Designing a minibinder against a Shewanella DUF6950 family protein

Target, the DUF6950 family protein (possibly one domain of it): MNEKESVHLFEVLERYNNQPLVYGKRDCHLLFLTVYKYDDILSKLENRYTTISGGLRVATRLFNDDQIAWKNMDQMLAEEFSEVDISGYLQLGDCVYDRKSRVVGIVTYDGIFWATRVVNNIYTLGDDCCFTLTSWGNINEKALNGFRAYRKNREV

Starting binder: MPSGKMGGRPLTPEEERERFRFFVRMAVGLFKRFLEEMREASGEDREAVLRRFLIQLRELIDRYLER

The two are predicted to dock like this:
């Protein structure tokens, strides 16, 4: 991650830090779009929904009925990111994602930044989640089962 | 950029403390990574590891001081 990208990342994380998860304003999908500068998509989705199902309907309408918000993220990960070993050396700005739970995290120098909680050794989303940084020592390794890690491809 | 950011208000003392704590956590995490890399590095790689660490630390400091 270059200097401009890291400055942007820290600005976004500071803005999200200790803020509640609010669908359509501050959520995992909007965090992803903001961090990686998908500004066109972000502008079309932000403030357009208040629920997960509402967000799916808005995304589908905006992307010609064949697109769903989560499908768009899966497509972006498949096309513009490379999978990296989640148990290996993660770098600042890497993304962790579990398609089943829909939890997204951003890798930092001191752990993973996300809005989640652990329920029965599973990271999940909830209405009362807040965006916080979980230090490396506090990551529940069993709960990361099912997560994959991704690194954005460099543009040439 | 979020709407209304251009006229931002001053942070409260609690918000200032949280911003500083976040910065410290990043700096400590960065330093721990640097120490690990230096222990594994040999010869010419050590200078590259040190240079990368100093650049990354400068970026953290510059970001914090903008507020």
């Amino acid at each position: 991650m270059n200097e401009k990208e890291s400055v942007h990342l820290f600005e976004v994380l500071e803005r999200y830090n200790n803020q509640p998860l609010v669908y359509g304003k501050r959520d995992c999908h909007l965090l992803f779009l903001t961090v990686y500068k998908y500004d066109d998509i972000l502008s079309k989705l932000e403030n357009r929904y208040t629920t997960i199902s509402g967000g799916l309907r808005v995304a589908t309408r905006l992307f010609n009925d064949d697109q769903i918000a989560w499908k768009n993220m899966d497509q972006m990960l498949a096309e513009e990111f490379s999978e990296v070993d989640i148990s290996g050396y993660l770098q600042l700005g890497d993304c962790v994602y579990d398609r089943k739970s829909r939890v997204v995290g951003i890798v930092t120098y001191d752990g993973i930044f996300w809005a989640t909680r652990v329920v029965n050794n599973i990271y999940t989303l909830g209405d009362d989640c807040c965006f916080t940084l979980t230090s490396w020592g506090n990551i529940n390794e069993k709960a990361l089962n099912g997560f994959r890690a991704y690194r954005k491809n460099r543009e040439v | 950029m979020p709407s209304g950011k251009m006229g931002g208000r001053p942070l409260t003392p609690e918000e200032e403390r949280e911003r500083f704590r976040f910065f410290v956590r990043m700096a400590v995490g960065l330093f721990k990574r640097f120490l690990e890399e230096m222990r594994e590095a040999s010869g010419e790689d050590r200078e590259a590891v040190l240079r990368r660490f100093l650049i990354q630390l400068r970026e953290l400091i510059d970001r914090y001081l903008e507020r």

All structures and changes in binding described here are computed predictions, and none has been confirmed by measurement.

1. Q: How do the binder mutations R to L at position 33 and E to K at position 59 rate for binding?
A: Harmful, by prediction, so the starting design remains the parent. In helix 1, R33 lies against target Y89 and hydrogen-bonds to the backbone of target L90. Leucine cannot make that bond and touches target Y109 instead. In helix 2, K59 removes a like-charge pairing with target E3, but any gain seems outweighed.

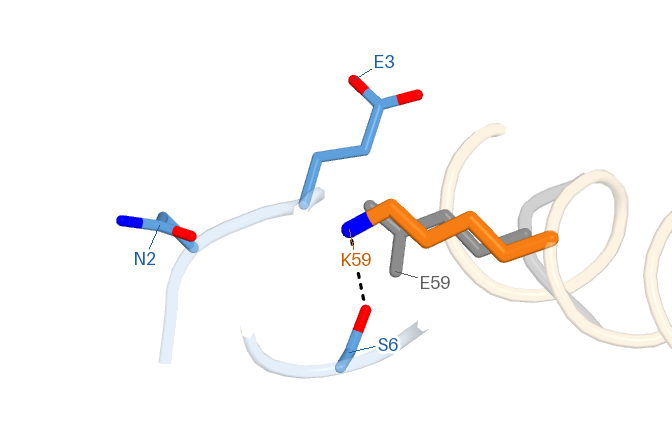
E to K at position 59 beside target N2, E3 and S6, with the old side chain gray, the new one orange and target residues blue. Only one of the repeated predictions is pictured each time, with dashes for its possible hydrogen bonds; only those that persist from model to model count as bonds in the text.

2. Q: What consequence do G to A at position 29 and R to F at position 63 have for binding?
A: Little or none is predicted, and the parent stays. A29, in helix 1, adds a methyl group against target Y109 and D110. F63, in helix 2, gives up a salt bridge to target E14 but covers V7, F10, E11 and E14. Gains and losses may cancel.

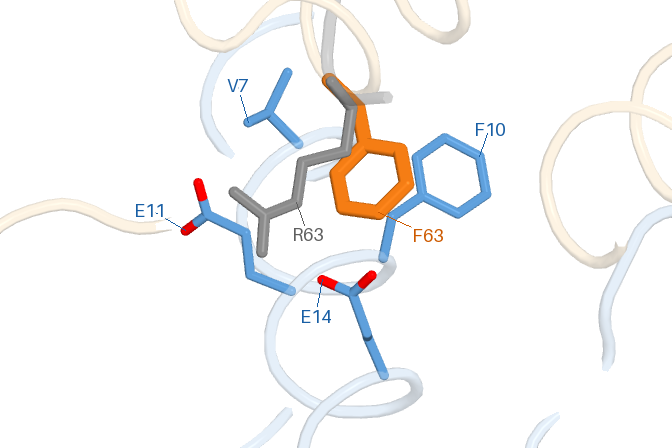
R to F at position 63, with target V7, F10, E11 and E14.

3. Q: Can a design with E to T at position 37, Q to L at 56, R to I at 58 and E to L at 59 out-bind the parent?
A: No, it is predicted to fall far short, with no reliable placement on the target. The parent's Q56 touches target Y109 and its E59 hydrogen-bonds to target S6, while E37 and R58 contribute little contact. Three polar helix 2 residues turn hydrophobic together, so none can be singled out.

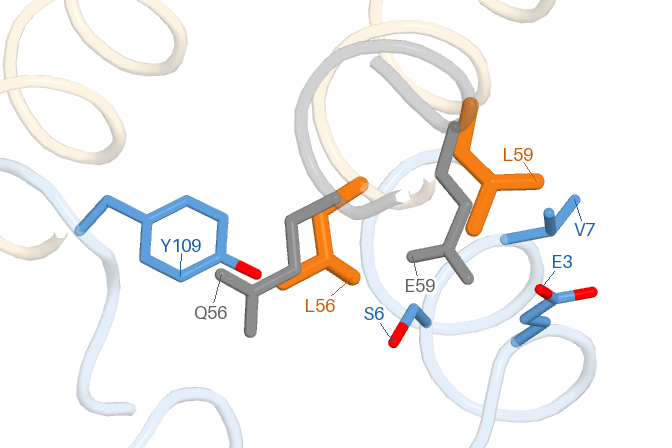
E to L at position 59 and Q to L at 56, with target E3, S6, V7 and Y109.

4. Q: How do L to N at position 30 and L to Y at position 60 rate?
A: Neutral, most likely, though the modelled binder sits differently; the parent is kept. Both leucines, one on each helix, originally rest on target Y109, and L60 also meets F10. Now N30 hydrogen-bonds to target N18 and Y60 has no lasting partner, so the tie says little about their fit in the original arrangement.

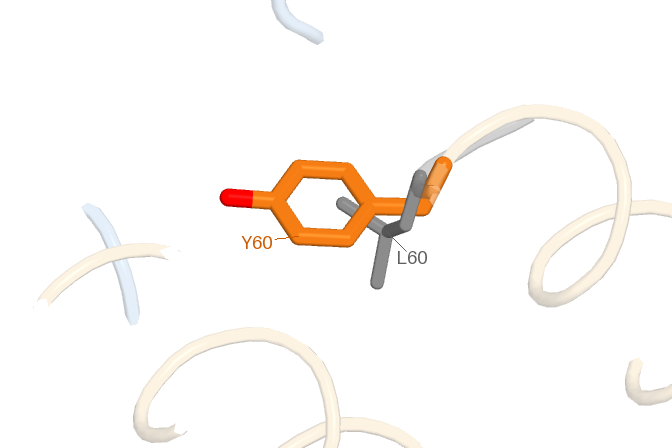
L to Y at position 60, with the old binder overlaid on the new pose and no target residue near enough to draw.

5. Q: What do R to E at position 33 and L to V at position 60 do to binding?
A: Predicted binding becomes much weaker, and no dependable complex emerges. Glutamate cannot donate arginine's hydrogen bond to the target L90 backbone, and the shorter valine may not reach target F10 and Y109. Either could be responsible.

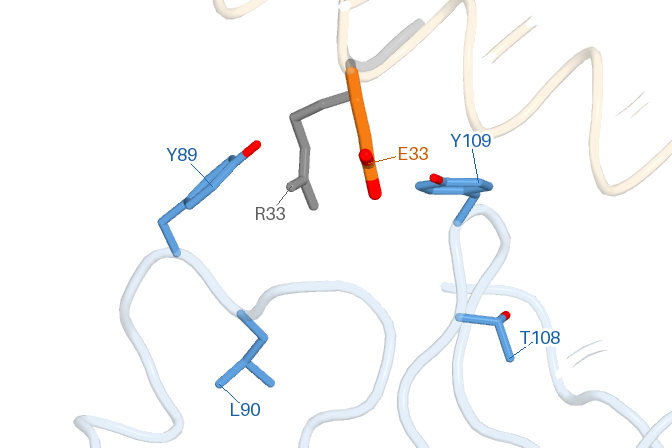
R to E at position 33, overlaid on the parent's pose, with target Y89, L90, T108 and Y109.

6. Q: Can M to T at position 26 with E to H at position 59 beat the parent?
A: No, the prediction is roughly a tie, in another binding arrangement, and the parent stays. M26, in helix 1, lies among target F10, T108, Y109, D110 and L133. T26 only grazes target N17, and H59 finds no regular partner. These contacts do not explain the tie.

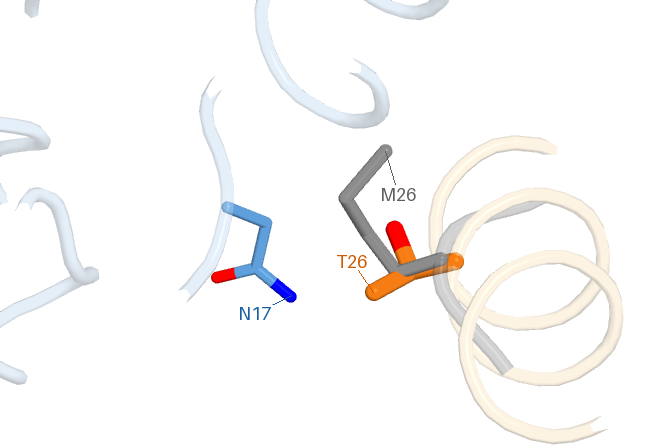
M to T at position 26, with the old binder overlaid on the new pose and target N17.

7. Q: How does the combination of P to N at position 2, M to K at 26, E to D at 59 and R to L at 63 rate?
A: Very harmful, by prediction, leaving the binder's placement uncertain. Loop residue P2 has no contact to lose. Lysine would bring a charge beside target F10 and L133, and L63 cannot keep the salt bridge to target E14, but their separate effects are unknown.

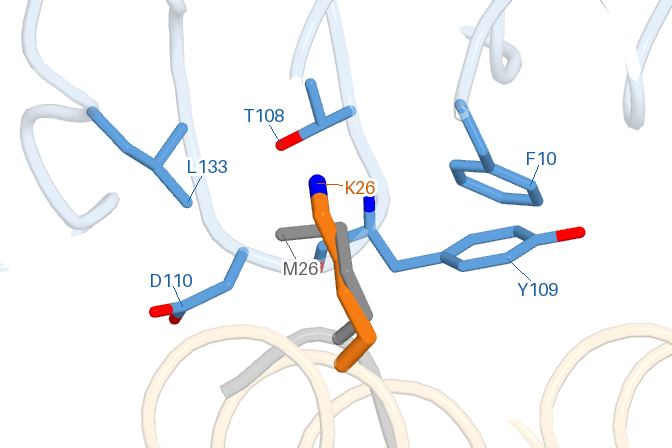
M to K at position 26, overlaid on the parent's pose, with target F10, T108, Y109, D110 and L133.

8. Q: What follows from R to Y at position 19 and E to Y at position 59?
A: Binding is expected to weaken greatly, and the model finds no convincing fit. Tyrosine cannot replace the salt bridge from R19, in helix 1, to target E14. A ring at 59 may also be awkward beside target E3 and S6.

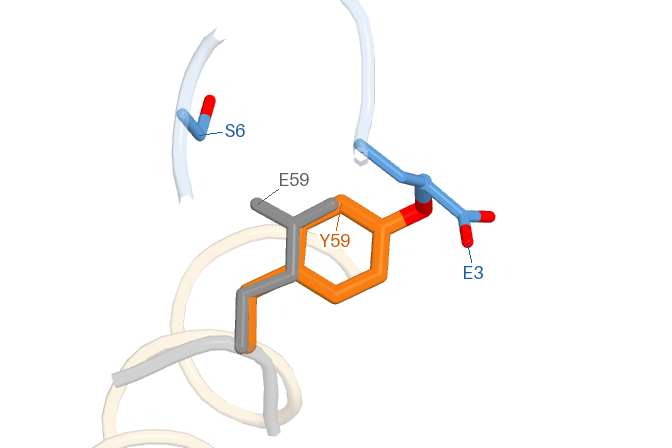
E to Y at position 59, with target E3 and S6.

9. Q: Can G to A at position 29 with E to D at position 59 outdo the parent?
A: No, it is predicted to fall short. A29 again touches target Y109 and D110. The shorter D59 keeps a negative charge near target E3 but loses the hydrogen bond to S6. Since A29 also appears in a tie, aspartate is the likelier cause.

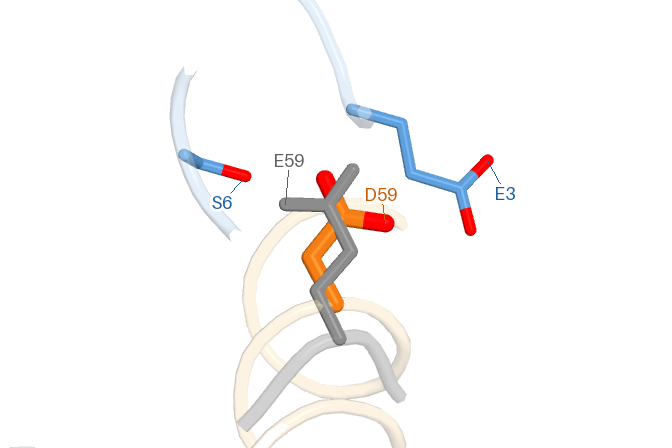
E to D at position 59, with target E3 and S6.

10. Q: How do F to Y at position 22 and R to P at position 63 rate?
A: Harmful, most likely, and the modelled binder shifts. F22, in helix 1, covers target L13, E14, N17, F113 and L133, whereas Y22 meets F10 and L13. P63 loses the salt bridge to target E14 and lands by D110 and S135. The added hydroxyl or proline's strain on helix 2 could be responsible.

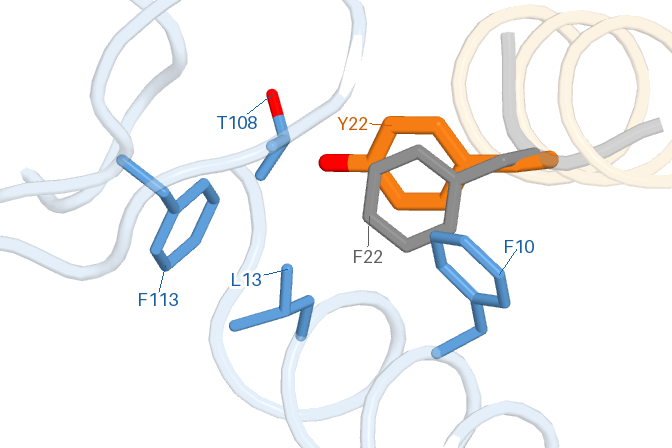
F to Y at position 22, with the old binder overlaid on the new pose and target F10, L13, T108 and F113.

11. Q: What effect do P to E at position 2 and Q to E at position 56 have?
A: Predicted binding is essentially unchanged, so the parent stays. Position 2 still makes no lasting contact, and E56 rests on target Y109 as the similarly shaped glutamine does. The added charges appear tolerated.

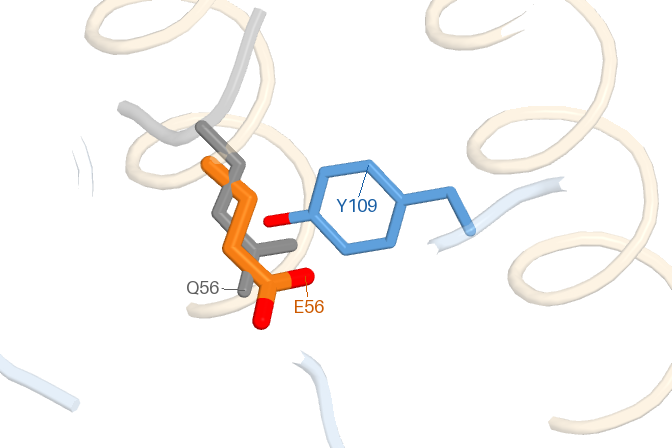
Q to E at position 56, with target Y109.

12. Q: Can E to D at position 18 with E to P at position 59 out-bind the parent?
A: Yes, it is predicted to, and it becomes the parent. D18, in helix 1, preserves the hydrogen bond to target N18. P59 loses the bond to target S6 but nestles against E3 and S6 without a repelling charge. That relief may help, though other designs lacking this acid show no gain, so proline's compact shape or D18 may matter too.

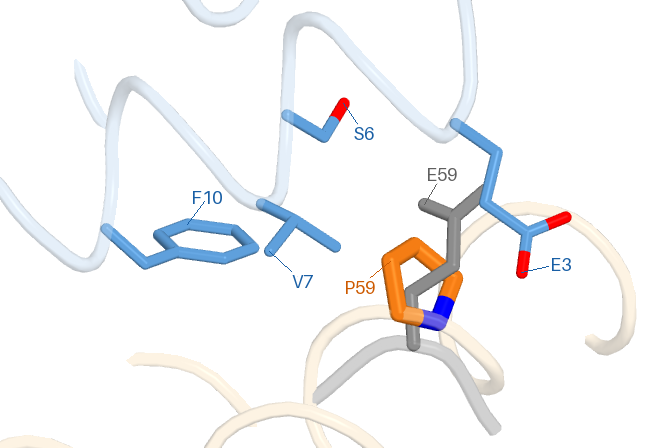
E to P at position 59, with target E3, S6, V7 and F10.

13. Q: How do R to Y at position 58, D to P at 62, R to F at 63 and E to M at 66 rate?
A: Very harmful, by prediction, with the binder repositioned. Helix 2 loses the salt bridges from R58 to target E3 and from R63 to target E14, and the new side chains hardly touch the target. D62 no longer sits near the like charge of E3, but a second proline may distort the helix.

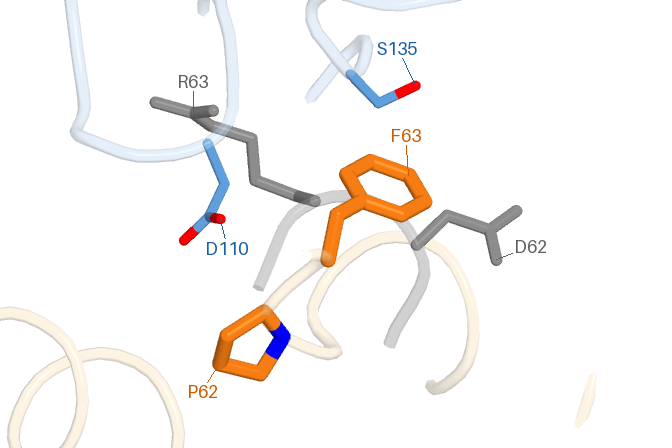
R to F at position 63 and D to P at 62, with the old binder overlaid on the new pose and target D110 and S135.

14. Q: What consequence do F to L at position 22 and R to V at position 63 have?
A: Predicted binding becomes stronger, and this design is the new parent. L22 keeps target L13 and E14, trading F10 for N17 and L133. V63 lies against target V7, F10 and E11. The salt bridge from 63 is evidently dispensable here, perhaps because binder R19 still pairs with target E14 and the nonpolar surfaces fit better.

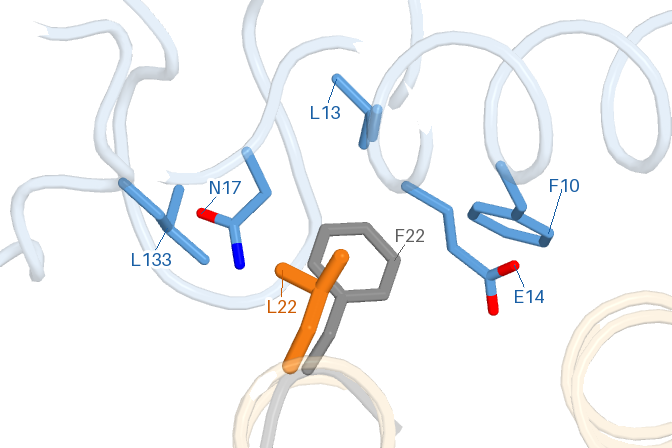
F to L at position 22, with target F10, L13, E14, N17 and L133.

15. Q: Can L to Q at position 22 with Q to R at position 56 surpass the parent?
A: No, it is predicted to fall far short, without a trustworthy docking position. Glutamine would put a polar amide against target L13 and L133. Q56 only brushes target Y109, so position 22 is the likelier cause, though it is not tested alone.

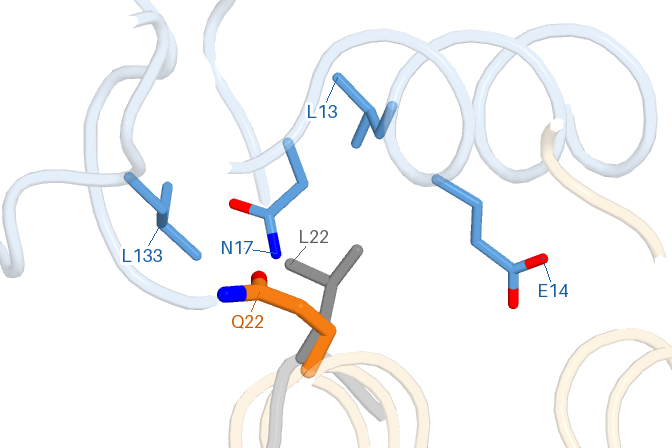
L to Q at position 22, overlaid on the parent's pose, with target L13, E14, N17 and L133.

16. Q: How do K to R at position 5 and M to F at position 26 rate?
A: Very harmful, most likely, and the modelled arrangement changes. Loop position 5 barely reaches the target either way. M26 fits against target F10, T108 and Y109, whereas F26 ends up by L13, E14, N17 and F113. A rigid ring may be too bulky for the original site.

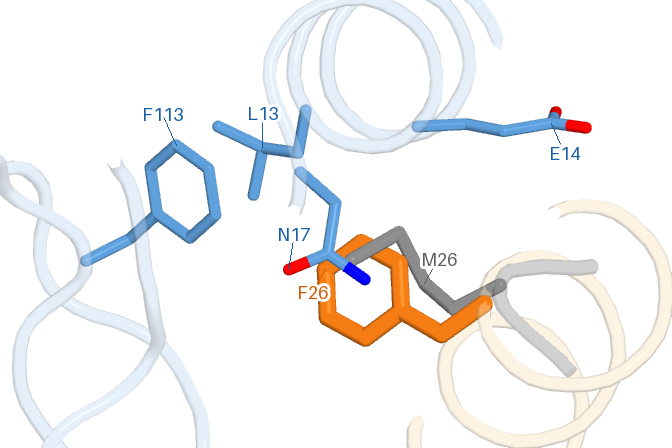
M to F at position 26, with the old binder overlaid on the new pose and target L13, E14, N17 and F113.

17. Q: What do L to I at position 22 and L to Y at position 60 do?
A: Computed binding becomes much weaker. Position 22 moves from around target L13 to F10 and Y109, while 60 leaves F10 to touch target L133 and hydrogen-bond to N17. Both designs with Y60 sit differently from their parents, suggesting it fits the original site poorly, though isoleucine's branching may also matter.

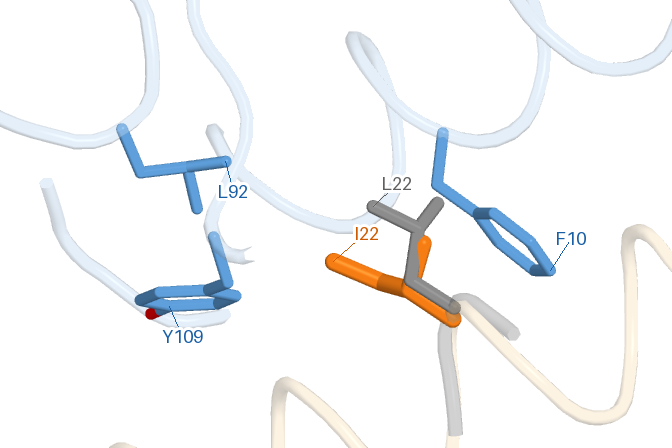
L to I at position 22, with the old binder overlaid on the new pose and target F10, L92 and Y109.

18. Q: Can S to P at position 3, M to L at 26, S to G at 42 and V to W at 63 together out-bind the parent?
A: Yes, by prediction, and all four carry forward. Loop positions 3 and 42 make no lasting target contact. L26 keeps target F10 and T108 but releases Y109. W63 gives up target V7, spreads over F10, E11 and E14, and hydrogen-bonds to E14. Pairing a broad ring with a hydrogen-bond donor plausibly helps, though the credit cannot be divided.

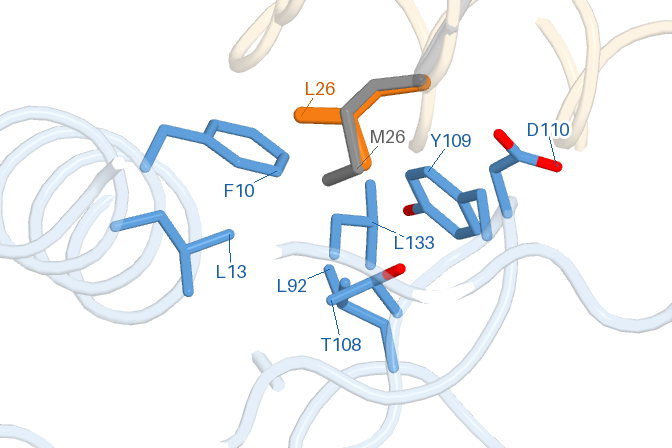
M to L at position 26, with target F10, L13, L92, T108, Y109, D110 and L133.

19. Q: How do R to A at position 19, L to M at 26, L to Y at 30 and P to I at 59 rate?
A: Very harmful, by prediction, with no credible complex. Methionine at 26 serves in earlier parents, so suspicion falls on the lost salt bridge from R19 to target E14, a bulkier residue against target Y109, or the replacement of proline beside target E3 and S6.

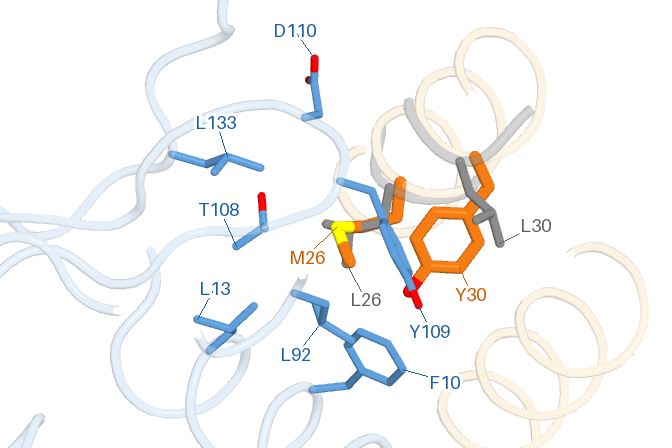
L to M at position 26 and L to Y at 30, overlaid on the parent's pose, with target F10, L13, L92, T108, Y109, D110 and L133.

Design 18 is the best overall, with a confidently modelled interface and much better predicted binding than the start. It carries P3, D18, L22, L26, G42, P59 and W63.

Final binder: MPPGKMGGRPLTPEEERDRFRLFVRLAVGLFKRFLEEMREAGGEDREAVLRRFLIQLRPLIDWYLER

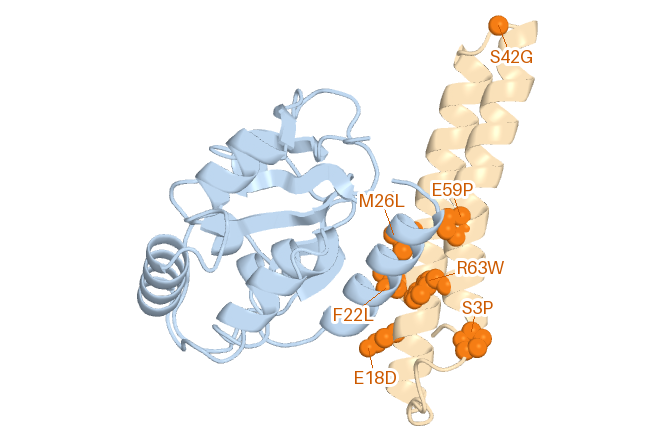
The final complex, with the target pale blue, the binder pale orange and side chains that differ from the start as orange spheres.

The predictions favor a nonpolar core of moderate size: binder L22 against target L13, L26 and L60 against F10, and L30 against Y109. Beside it, they favor compact P59 by target E3 and S6, and W63 covering target F10 while hydrogen-bonding to E14.

Around that core, they favor binder arginines: R19 paired with target E14, R25 with D110, R58 with E3, and R33 bonded to the L90 backbone. Binder D18 adds a hydrogen bond to target N18.

Designs predicted to bind worse include those with a polar residue or isoleucine at 22, a charge or ring at 26, aspartate or a large nonpolar residue at 59, proline at 62 or 63, or loss of R19 or R33. Every design changes several residues at once, so these preferences remain inferences about combinations.